# Antibody Fv variants against an Hpt domain-containing protein

The target is an Hpt domain-containing protein from Desulfovibrionaceae.

Target sequence: MIHEGKNLINLSRMLERFDHDRELVDEVVAVFVSETPERVRRLADAAKQGDMEQLVRLAHSLKGVCGTMHAEPLRELSYQVEMAARAGDAQVAGELIPQLLAMLGELSHYLETAAAGDLPSG

Starting Fv, numbered sequentially along each chain: VH: EVQLVQSGAEVKKPGSSVKVSCKASGYTFNLYIISWVRQAPGQGLEWMGEIIPVADSTYYAQKFQGRVTITADESTSTAYMELSSLRSEDTAVYYCARSQIANPGALDYWGQGTLVTVSS VL: NFMLTQPHSVSESPGKTVTISCTRSSGNIGNNNVQWYQQRPGSAPTTVIYRNNKRPSGVPDRFSGSIDSSSNSASLTISGLKTEDEADYYCQSTDSSNSYLVFGGGTKLTVL

Here is the predicted structure of the unmutated complex.
């Protein structure tokens, strides 16, 4: 079966967005991968603390980053978490958080391995 | 079915350490909180601490700070609680329990408990 | 830190209703969710109420939870008491940042 990470991002559209500048794409991907552990930690902590304002900010930020990278499934899930947090809907947010964290980790792992094999060194 | 299965009873001497395991099944282990709660004979429930495995975040009750270490091993879906410098007052049943990250403290599944007896 | 105070024991006859109180010593009871656990002798606790008033699947609707901000307390109400309800009951909540959990001292329910 094809790796789930491949289904989480459209690298061709990302390249188009960055005018086929592979060095810039490599840098954006590297930053995303390097920041993921802290995003996971902050998302988990905000959810645990019931800090809906922080959860909105973190989900909104992740949504924006994913939009820029054409990582549409994670962008959509981040949007859903953002909306649940704005509504103060702790039950819906609680159901979405495990899915968000799982998908974030899968995408980051895929990009880390894809960057090693498929993208120009940057 | 969600299950939390703990290691067997232990008898320990004062000054030693104990490490209790909690093996999880039926769910994605690293995406849920594991809390540790103890109960001395004839006493109430006392929270010791917890871990969010995916975040590698731990939280400890102040009473146990410096004596308790909670860890998790995703590859075996197992959480551990280690309590050091044991005293007779640490004789208790030790429970692990799970909660959702966004519903902390809502402990929805409990292990069967592990009796730790500290005697000289 | 805060404390949750429960009566030591309560008793009532089968078919009747009992209410177990849980008073928070500092901070607003309504700001952090309250859970209720049932523990029968020799057994692990089980959850009967979470998030103030929600029942897990399988918990009968004769168990209900409520919050009273004016008295800074939570209540577990069990209607239509059955002899099987005889157990220890613990309330539990978290500090303002949800960093640590606090249990009440427990209430022994006797069904006469």
């Amino acid at each position: 079966m094809i790796h789930e990470g491949k289904n989480l991002i459209n690298l061709s559209r990302m390249l188009e967005r960055f005018d086929h500048d592979r060095e810039l794409v490599d840098e954006v991907v590297a930053v995303f991968v390097s920041e993921t552990p802290e995003r996971v930690r902050r998302l988990a902590d905000a959810a645990k603390q019931g800090d809906m304002e922080q959860l909105v900010r973190l989900a909104h930020s992740l949504k924006g980053v994913c939009g820029t990278m054409h990582a549409e499934p994670l962008r959509e899930l981040s949007y859903q978490v953002e909306m649940a947090a704005r509504a103060g809907d702790a039950q819906v947010a609680g159901e979405l958080i495990p899915q968000l964290l799982a998908m974030l980790g899968e995408l980051s792992h895929y990009l880390e391995t894809a960057a090693a094999g498929d993208l120009p060194s940057g | 079915e969600v299950q939390l299965v703990q290691s067997g009873a232990e008898v320990k001497k004062p000054g030693s350490s104990v490490k209790v395991s909690c093996k999880a099944s039926g769910y994605t282990f690293n995406l849920y909180i594991i809390s540790w709660v103890r109960q001395a004979p004839g006493q109430g429930l006392e929270w010791m601490g917890e871990i969010i495995p995916v975040a590698d975040s731990t939280y400890y009750a102040q009473k146990f700070q410096g004596r308790v270490t909670i860890t998790a091993d995703e590859s075996t879906s197992t959480a551990y609680m280690e309590l050091s410098s044991l005293r007779s007052e640490d004789t208790a049943v030790y429970y692990c329990a799970r909660s959702q990250i966004a519903n902390p403290g809502a402990l929805d599944y409990w292990g069967q408990g592990t009796l730790v007896t500290v005697s000289s | 830190n805060f404390m949750l105070t429960q009566p030591h024991s309560v008793s009532e006859s089968p078919g009747k209703t009992v209410t177990i109180s849980c008073t928070r010593s500092s901070g607003n009871i309504g700001n952090n969710n309250v859970q209720w656990y049932q523990q029968r002798p020799g057994s692990a606790p089980t959850t009967v109420i979470y998030r103030n008033n929600k029942r897990p699947s399988g918990v009968p609707d004769r168990f209900s939870g409520s919050i009273d901000s004016s008295s800074n307390s939570a209540s577990l109400t069990i209607s239509g008491l059955k002899t099987e309800d005889e157990a220890d009951y613990y309330c539990q909540s978290t500090d303002s940042s949800n960093s640590y959990l606090v249990f009440g001292g427990g209430t022994k329910l006797t069904v006469l």

The structures and binding effects here are model predictions, so experiments might show something different.

1. In simulations of the complex, the candidate with VH S57L and VH I101P is predicted to bind far less favorably than the starting design. Ser57 in CDR-H2 only grazes target Arg41 and Asp45, while Ile101 in CDR-H3 rests against target Ala44 and Lys48. Proline could remove that packing and constrain the loop, but the candidate has no reliable bound structure in which to check.

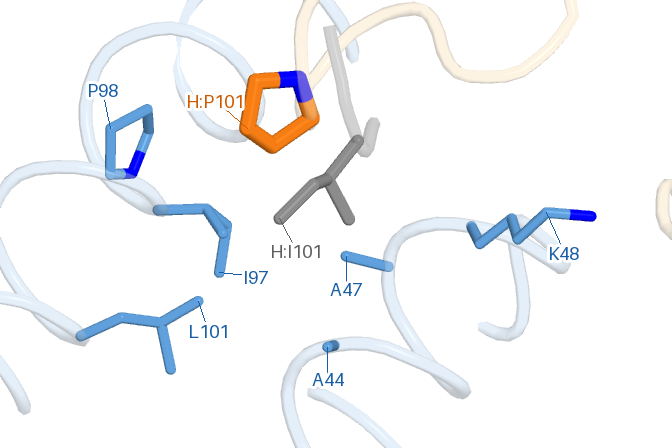
VH I101P overlaid on the earlier pose, with the old side chain gray, the new one orange and target residues, including Ala44 and Lys48, blue. Each close-up shows one of several predicted models, with close polar atoms joined by dashes; the text counts only contacts that most of the models share.

2. With VH S57D and VH Y59E in place, the binder is predicted to fall far short of the starting design. Tyr59 in CDR-H2 lies against target Lys48. No dependable pose emerges, but glutamate gives up the aromatic surface, and both new carboxylates may be repelled by target Asp45.

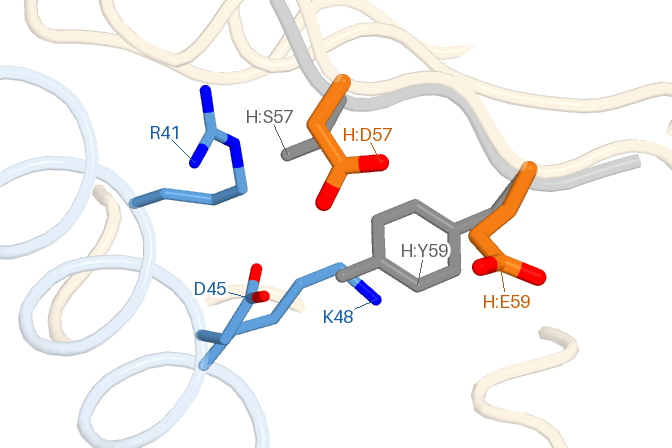
VH S57D and Y59E overlaid on the earlier pose, with target Arg41, Asp45 and Lys48.

3. The candidate with VH V54W and VL S97N is expected to bind much less tightly than the starting design. VH Val54 makes a hydrophobic contact with target Val40, and VL Ser97 in CDR-L3 brushes target Gln49. Tryptophan may be too large here, though the new geometry is uncertain and either edit could be responsible.

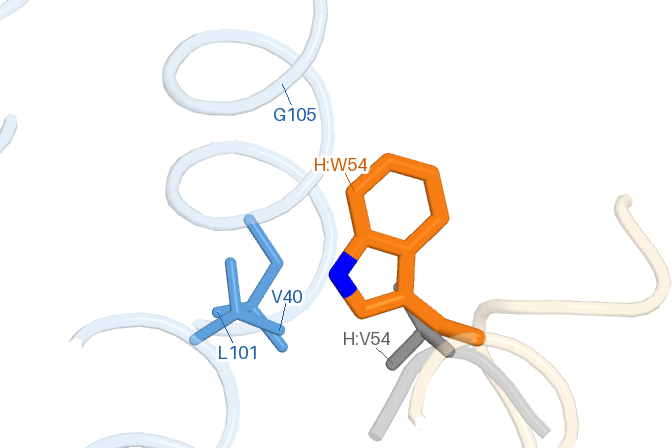
VH V54W overlaid on the earlier pose, with target Val40, Leu101 and Gly105.

4. VL S97K and VL S99G, placed in the starting design, shift predicted binding sharply for the worse. These CDR-L3 serines lightly touch target Gln49 and Lys48, respectively. The candidate cannot be placed reliably; added positive charge near target Lys48 and a loop loosened by glycine are both plausible causes.

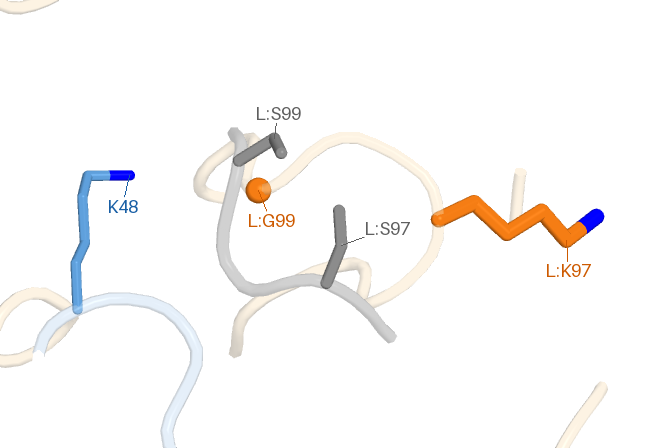
VL S97K and S99G overlaid on the earlier pose, with target Lys48.

5. VH I101Y and VH A102F make computed binding much weaker. In CDR-H3, Ile101 sits against target Ala44 and Lys48, and Ala102 just reaches target Ala47 and Gly94. Adjacent aromatic rings may not fit against these helices, although their modelled positions are too uncertain to interpret.

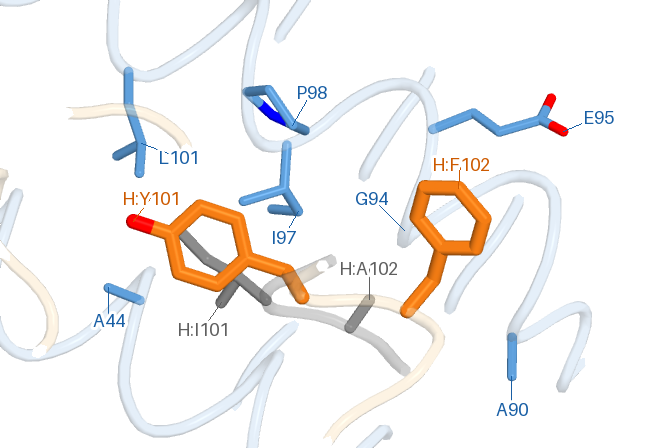
VH I101Y and A102F, with target residues including Ala44, Gly94 and Pro98.

6. Modelled with the target, the VH E50R and VH S57D candidate binds far less favorably than the starting design. Glu50 in CDR-H2 forms a salt bridge with target Lys48, and Ser57 lies near target Asp45. No trustworthy pose results, but each edit would bring like charges together in the original arrangement.

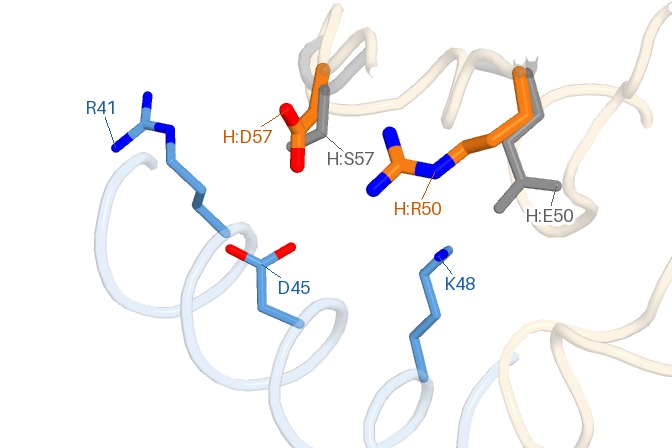
VH E50R and S57D overlaid on the earlier pose, with target Arg41, Asp45 and Lys48.

7. With VL D95S and VL N98F, the binder is predicted to trail the starting design by a wide margin. Asp95 has no persistent target contact, but Asn98 hydrogen-bonds to the backbone of target Lys48 and Gln49, and its own backbone bonds to Lys48. The new contacts are unresolved. Phenylalanine cannot make asparagine's side-chain hydrogen bonds, which may contribute.

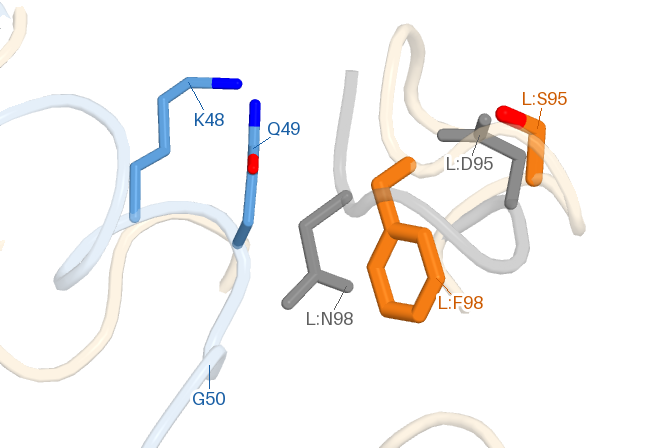
VL D95S and N98F overlaid on the earlier pose, with target Lys48, Gln49 and Gly50.

8. The candidate with VH I52L and VL R51Y is expected to bind about as well as the starting design, which remains the best design so far. VH Ile52 leans on target Lys48, whereas leucine only skims target Ala44. In CDR-L2, tyrosine loses arginine's contact with target Gln91. Target Lys48 also loses its packing with VH Ile33 and Tyr59 and its bond to the VL Asn98 backbone. The contacts do not explain why these losses cost so little.

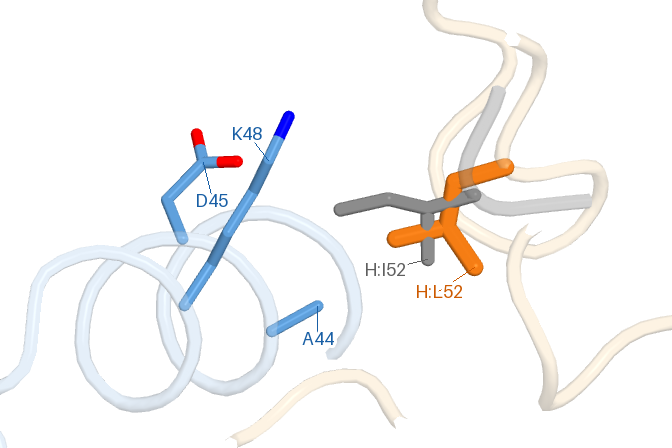
VH I52L, with target Ala44, Asp45 and Lys48.

9. Putting VH I33V and VH Y59R into the starting design gives a large unfavorable shift in predicted binding. Ile33 in CDR-H1 and Tyr59 both flank target Lys48. The resulting pose is unreliable, but valine would offer the lysine less surface, and arginine would set a positive charge beside it.

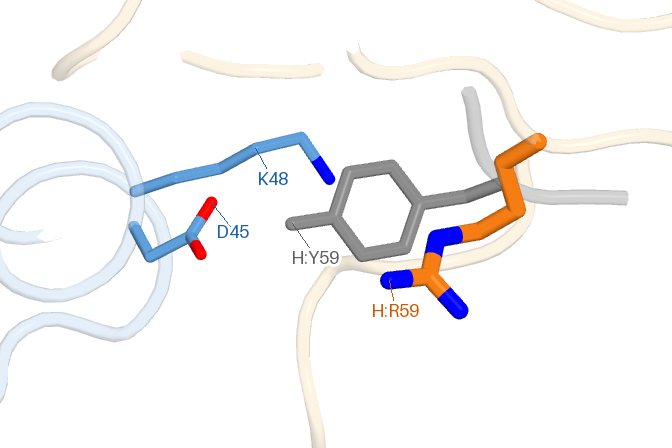
VH Y59R, with target Asp45 and Lys48.

10. VH V54I and VL R51W make predicted binding stronger than the starting design's, and both are carried forward. VH Ile54 keeps valine's contact with target Val40 and, being a carbon larger, also reaches target Leu101. VL Trp51 lies against target Gln91, as arginine did. Fuller coverage of the hydrophobic patch is a reasonable explanation, but the edits' contributions cannot be separated.

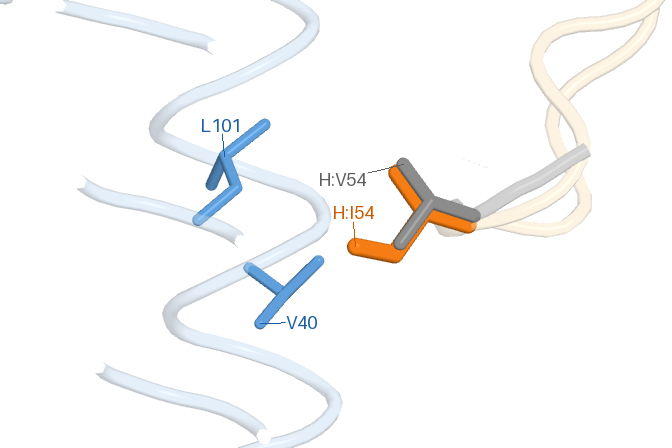
VH V54I, with target Val40 and Leu101.

11. In simulations, the candidate with VL S97T and VL N98E is computed to bind far less favorably than the best design so far. Ser97 is marginal to the interface, while Asn98 hydrogen-bonds with target Lys48. An acid near lysine might seem attractive, yet no convincing pose forms. Perhaps asparagine's short, hydrogen-donating amide suits the target backbone better than a carboxylate.

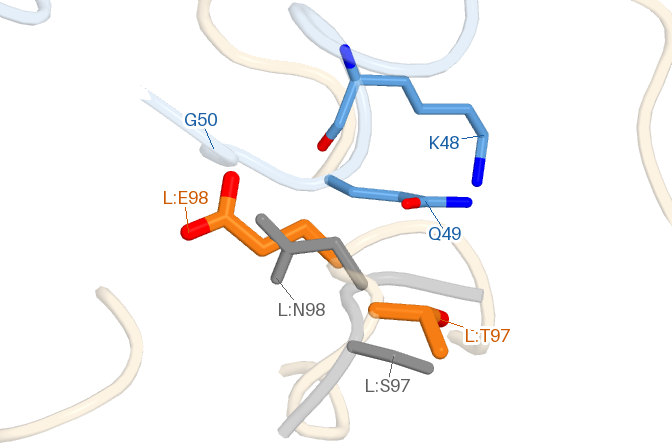
VL S97T and N98E overlaid on the earlier pose, with target Lys48, Gln49 and Gly50.

12. With VH I101L and VL W51R in place, the modelled binder underperforms the best design so far. VH Leu101 keeps target Ala44 but trades Lys48 for Ala47, and the restored VL Arg51 hardly reaches target Gln91. VH Ser57 gains a hydrogen bond to target Asp45, apparently too little to compensate. Either altered branching in CDR-H3 or the lost tryptophan packing could account for the decline.

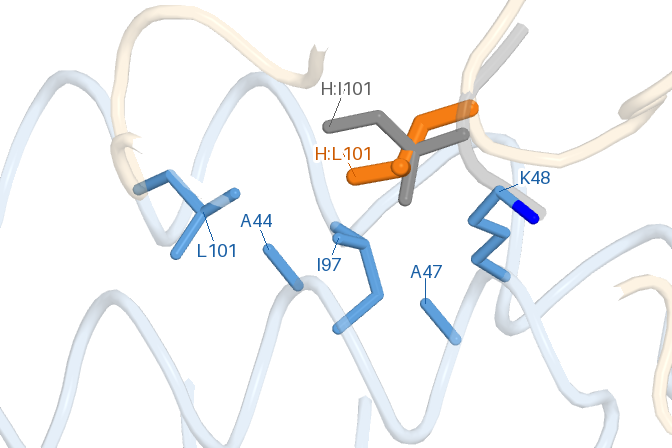
VH I101L, with target residues including Ala44, Ala47 and Lys48.

13. The binder with VL S97L and VL N98W is expected to hold the target much less tightly than the best design so far. Small polar residues beside target Lys48 and Gln49 become bulky hydrophobic ones, and the bound arrangement is undetermined. Crowding or disruption of Asn98's hydrogen bonding could explain this.

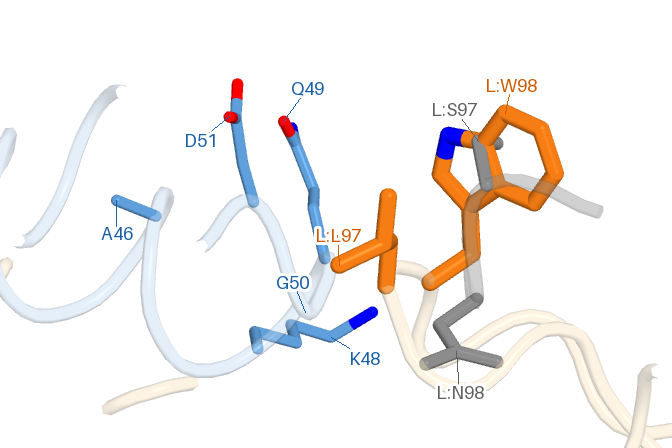
VL S97L and N98W overlaid on the earlier pose, with target residues including Lys48, Gln49 and Gly50.

14. VH L31Y and VH I101R, introduced into the best design so far, move computed binding steeply downward. Leu31 in CDR-H1 covers target Pro98 and Ala102, and Ile101 meets target Ala44 and Lys48. Without a credible new pose, we can only infer that larger, more polar side chains suit these largely nonpolar contacts poorly.

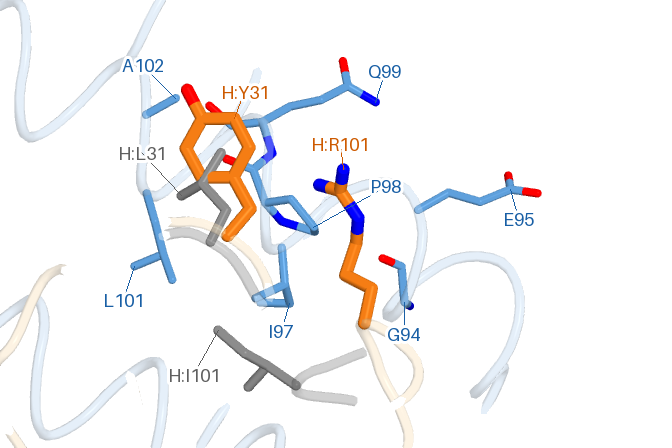
VH L31Y and I101R overlaid on the earlier pose, with target residues including Pro98, Leu101 and Ala102.

15. VH S57E and VH P104E make predicted binding far weaker than that of the best design so far. Pro104 in CDR-H3 nestles against target Lys48 and may help shape the loop, while Ser57 borders target Arg41 and Asp45. The candidate's placement is uncertain, but losing the ring and again putting an acid near Asp45 could both hurt.

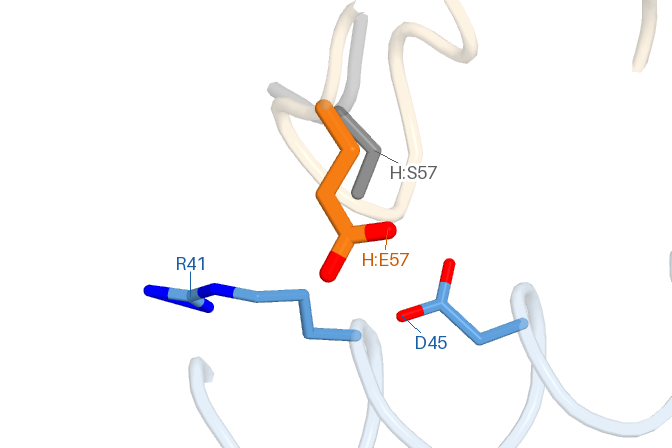
VH S57E overlaid on the earlier pose, with target Arg41 and Asp45.

16. In the simulated complex, the candidate with VL S99T and VL L101R is predicted to bind more favorably than the best design so far, and both edits are kept. Where Ser99 only grazed target Lys48, Thr99 hydrogen-bonds to it through its own backbone. Neither residue at VL 101 steadily touches the target. Elsewhere, VH Ile52 gains packing with target Ala44, VH Ser57 bonds to target Asp45, and the backbones of VH Asn103 and target Ala47 hydrogen-bond. VH Ile101 loses contact with target Lys48, and VL Asn98 loses its bond to that lysine's backbone. This suggests an indirect reseating of the loops, which either edit might drive.

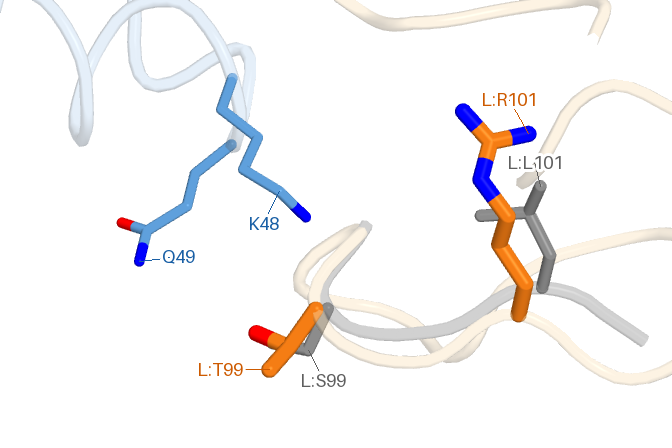
VL S99T and L101R, with target Lys48 and Gln49.

The best design overall is candidate 16, carrying VH V54I with VL R51W, S99T and L101R. It is predicted to bind far better than the start, and its interface is modelled with confidence.

Final sequence: VH: EVQLVQSGAEVKKPGSSVKVSCKASGYTFNLYIISWVRQAPGQGLEWMGEIIPIADSTYYAQKFQGRVTITADESTSTAYMELSSLRSEDTAVYYCARSQIANPGALDYWGQGTLVTVSS VL: NFMLTQPHSVSESPGKTVTISCTRSSGNIGNNNVQWYQQRPGSAPTTVIYWNNKRPSGVPDRFSGSIDSSSNSASLTISGLKTEDEADYYCQSTDSSNTYRVFGGGTKLTVL

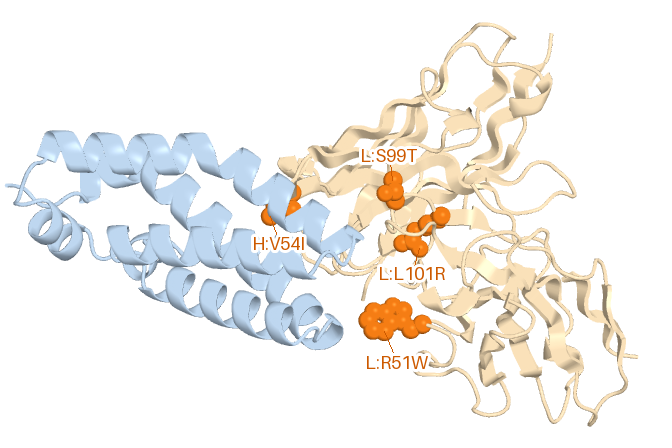
The final complex, with the target pale blue, the binder pale orange and side chains that differ from the start as orange spheres.

The predictions favor a binder that surrounds target Lys48. VH Glu50 supplies the countercharge, VH Ile33, Ile52, Tyr59 and Pro104 provide nonpolar walls, and the backbones of VL Asn98 and Thr99 add hydrogen bonds. Beside them, the neutral, hydroxyl-bearing VH Ser57 and Tyr59 bond to target Asp45.

Along the helices, the models favor aliphatic side chains of modest size: VH Ile54 on target Val40 and Leu101, VH Leu31 on target Pro98 and Ala102, VH Ile101 on target Ala44, and VH Ala102 on target Ala47 and Gly94. VL Trp51 and Arg101 belong to favored pairs, though neither is a prominent contact in the final model.

The predictions disfavor candidates with acids at VH 57, a charged replacement for VH Tyr59 or Pro104, a reversed charge at VH 50, aromatic bulk at VH 54, 101 or 102, proline or arginine at VH 101, or an aromatic or acid in place of VL Asn98. Because every candidate pairs its edits, these preferences at single positions remain inferences.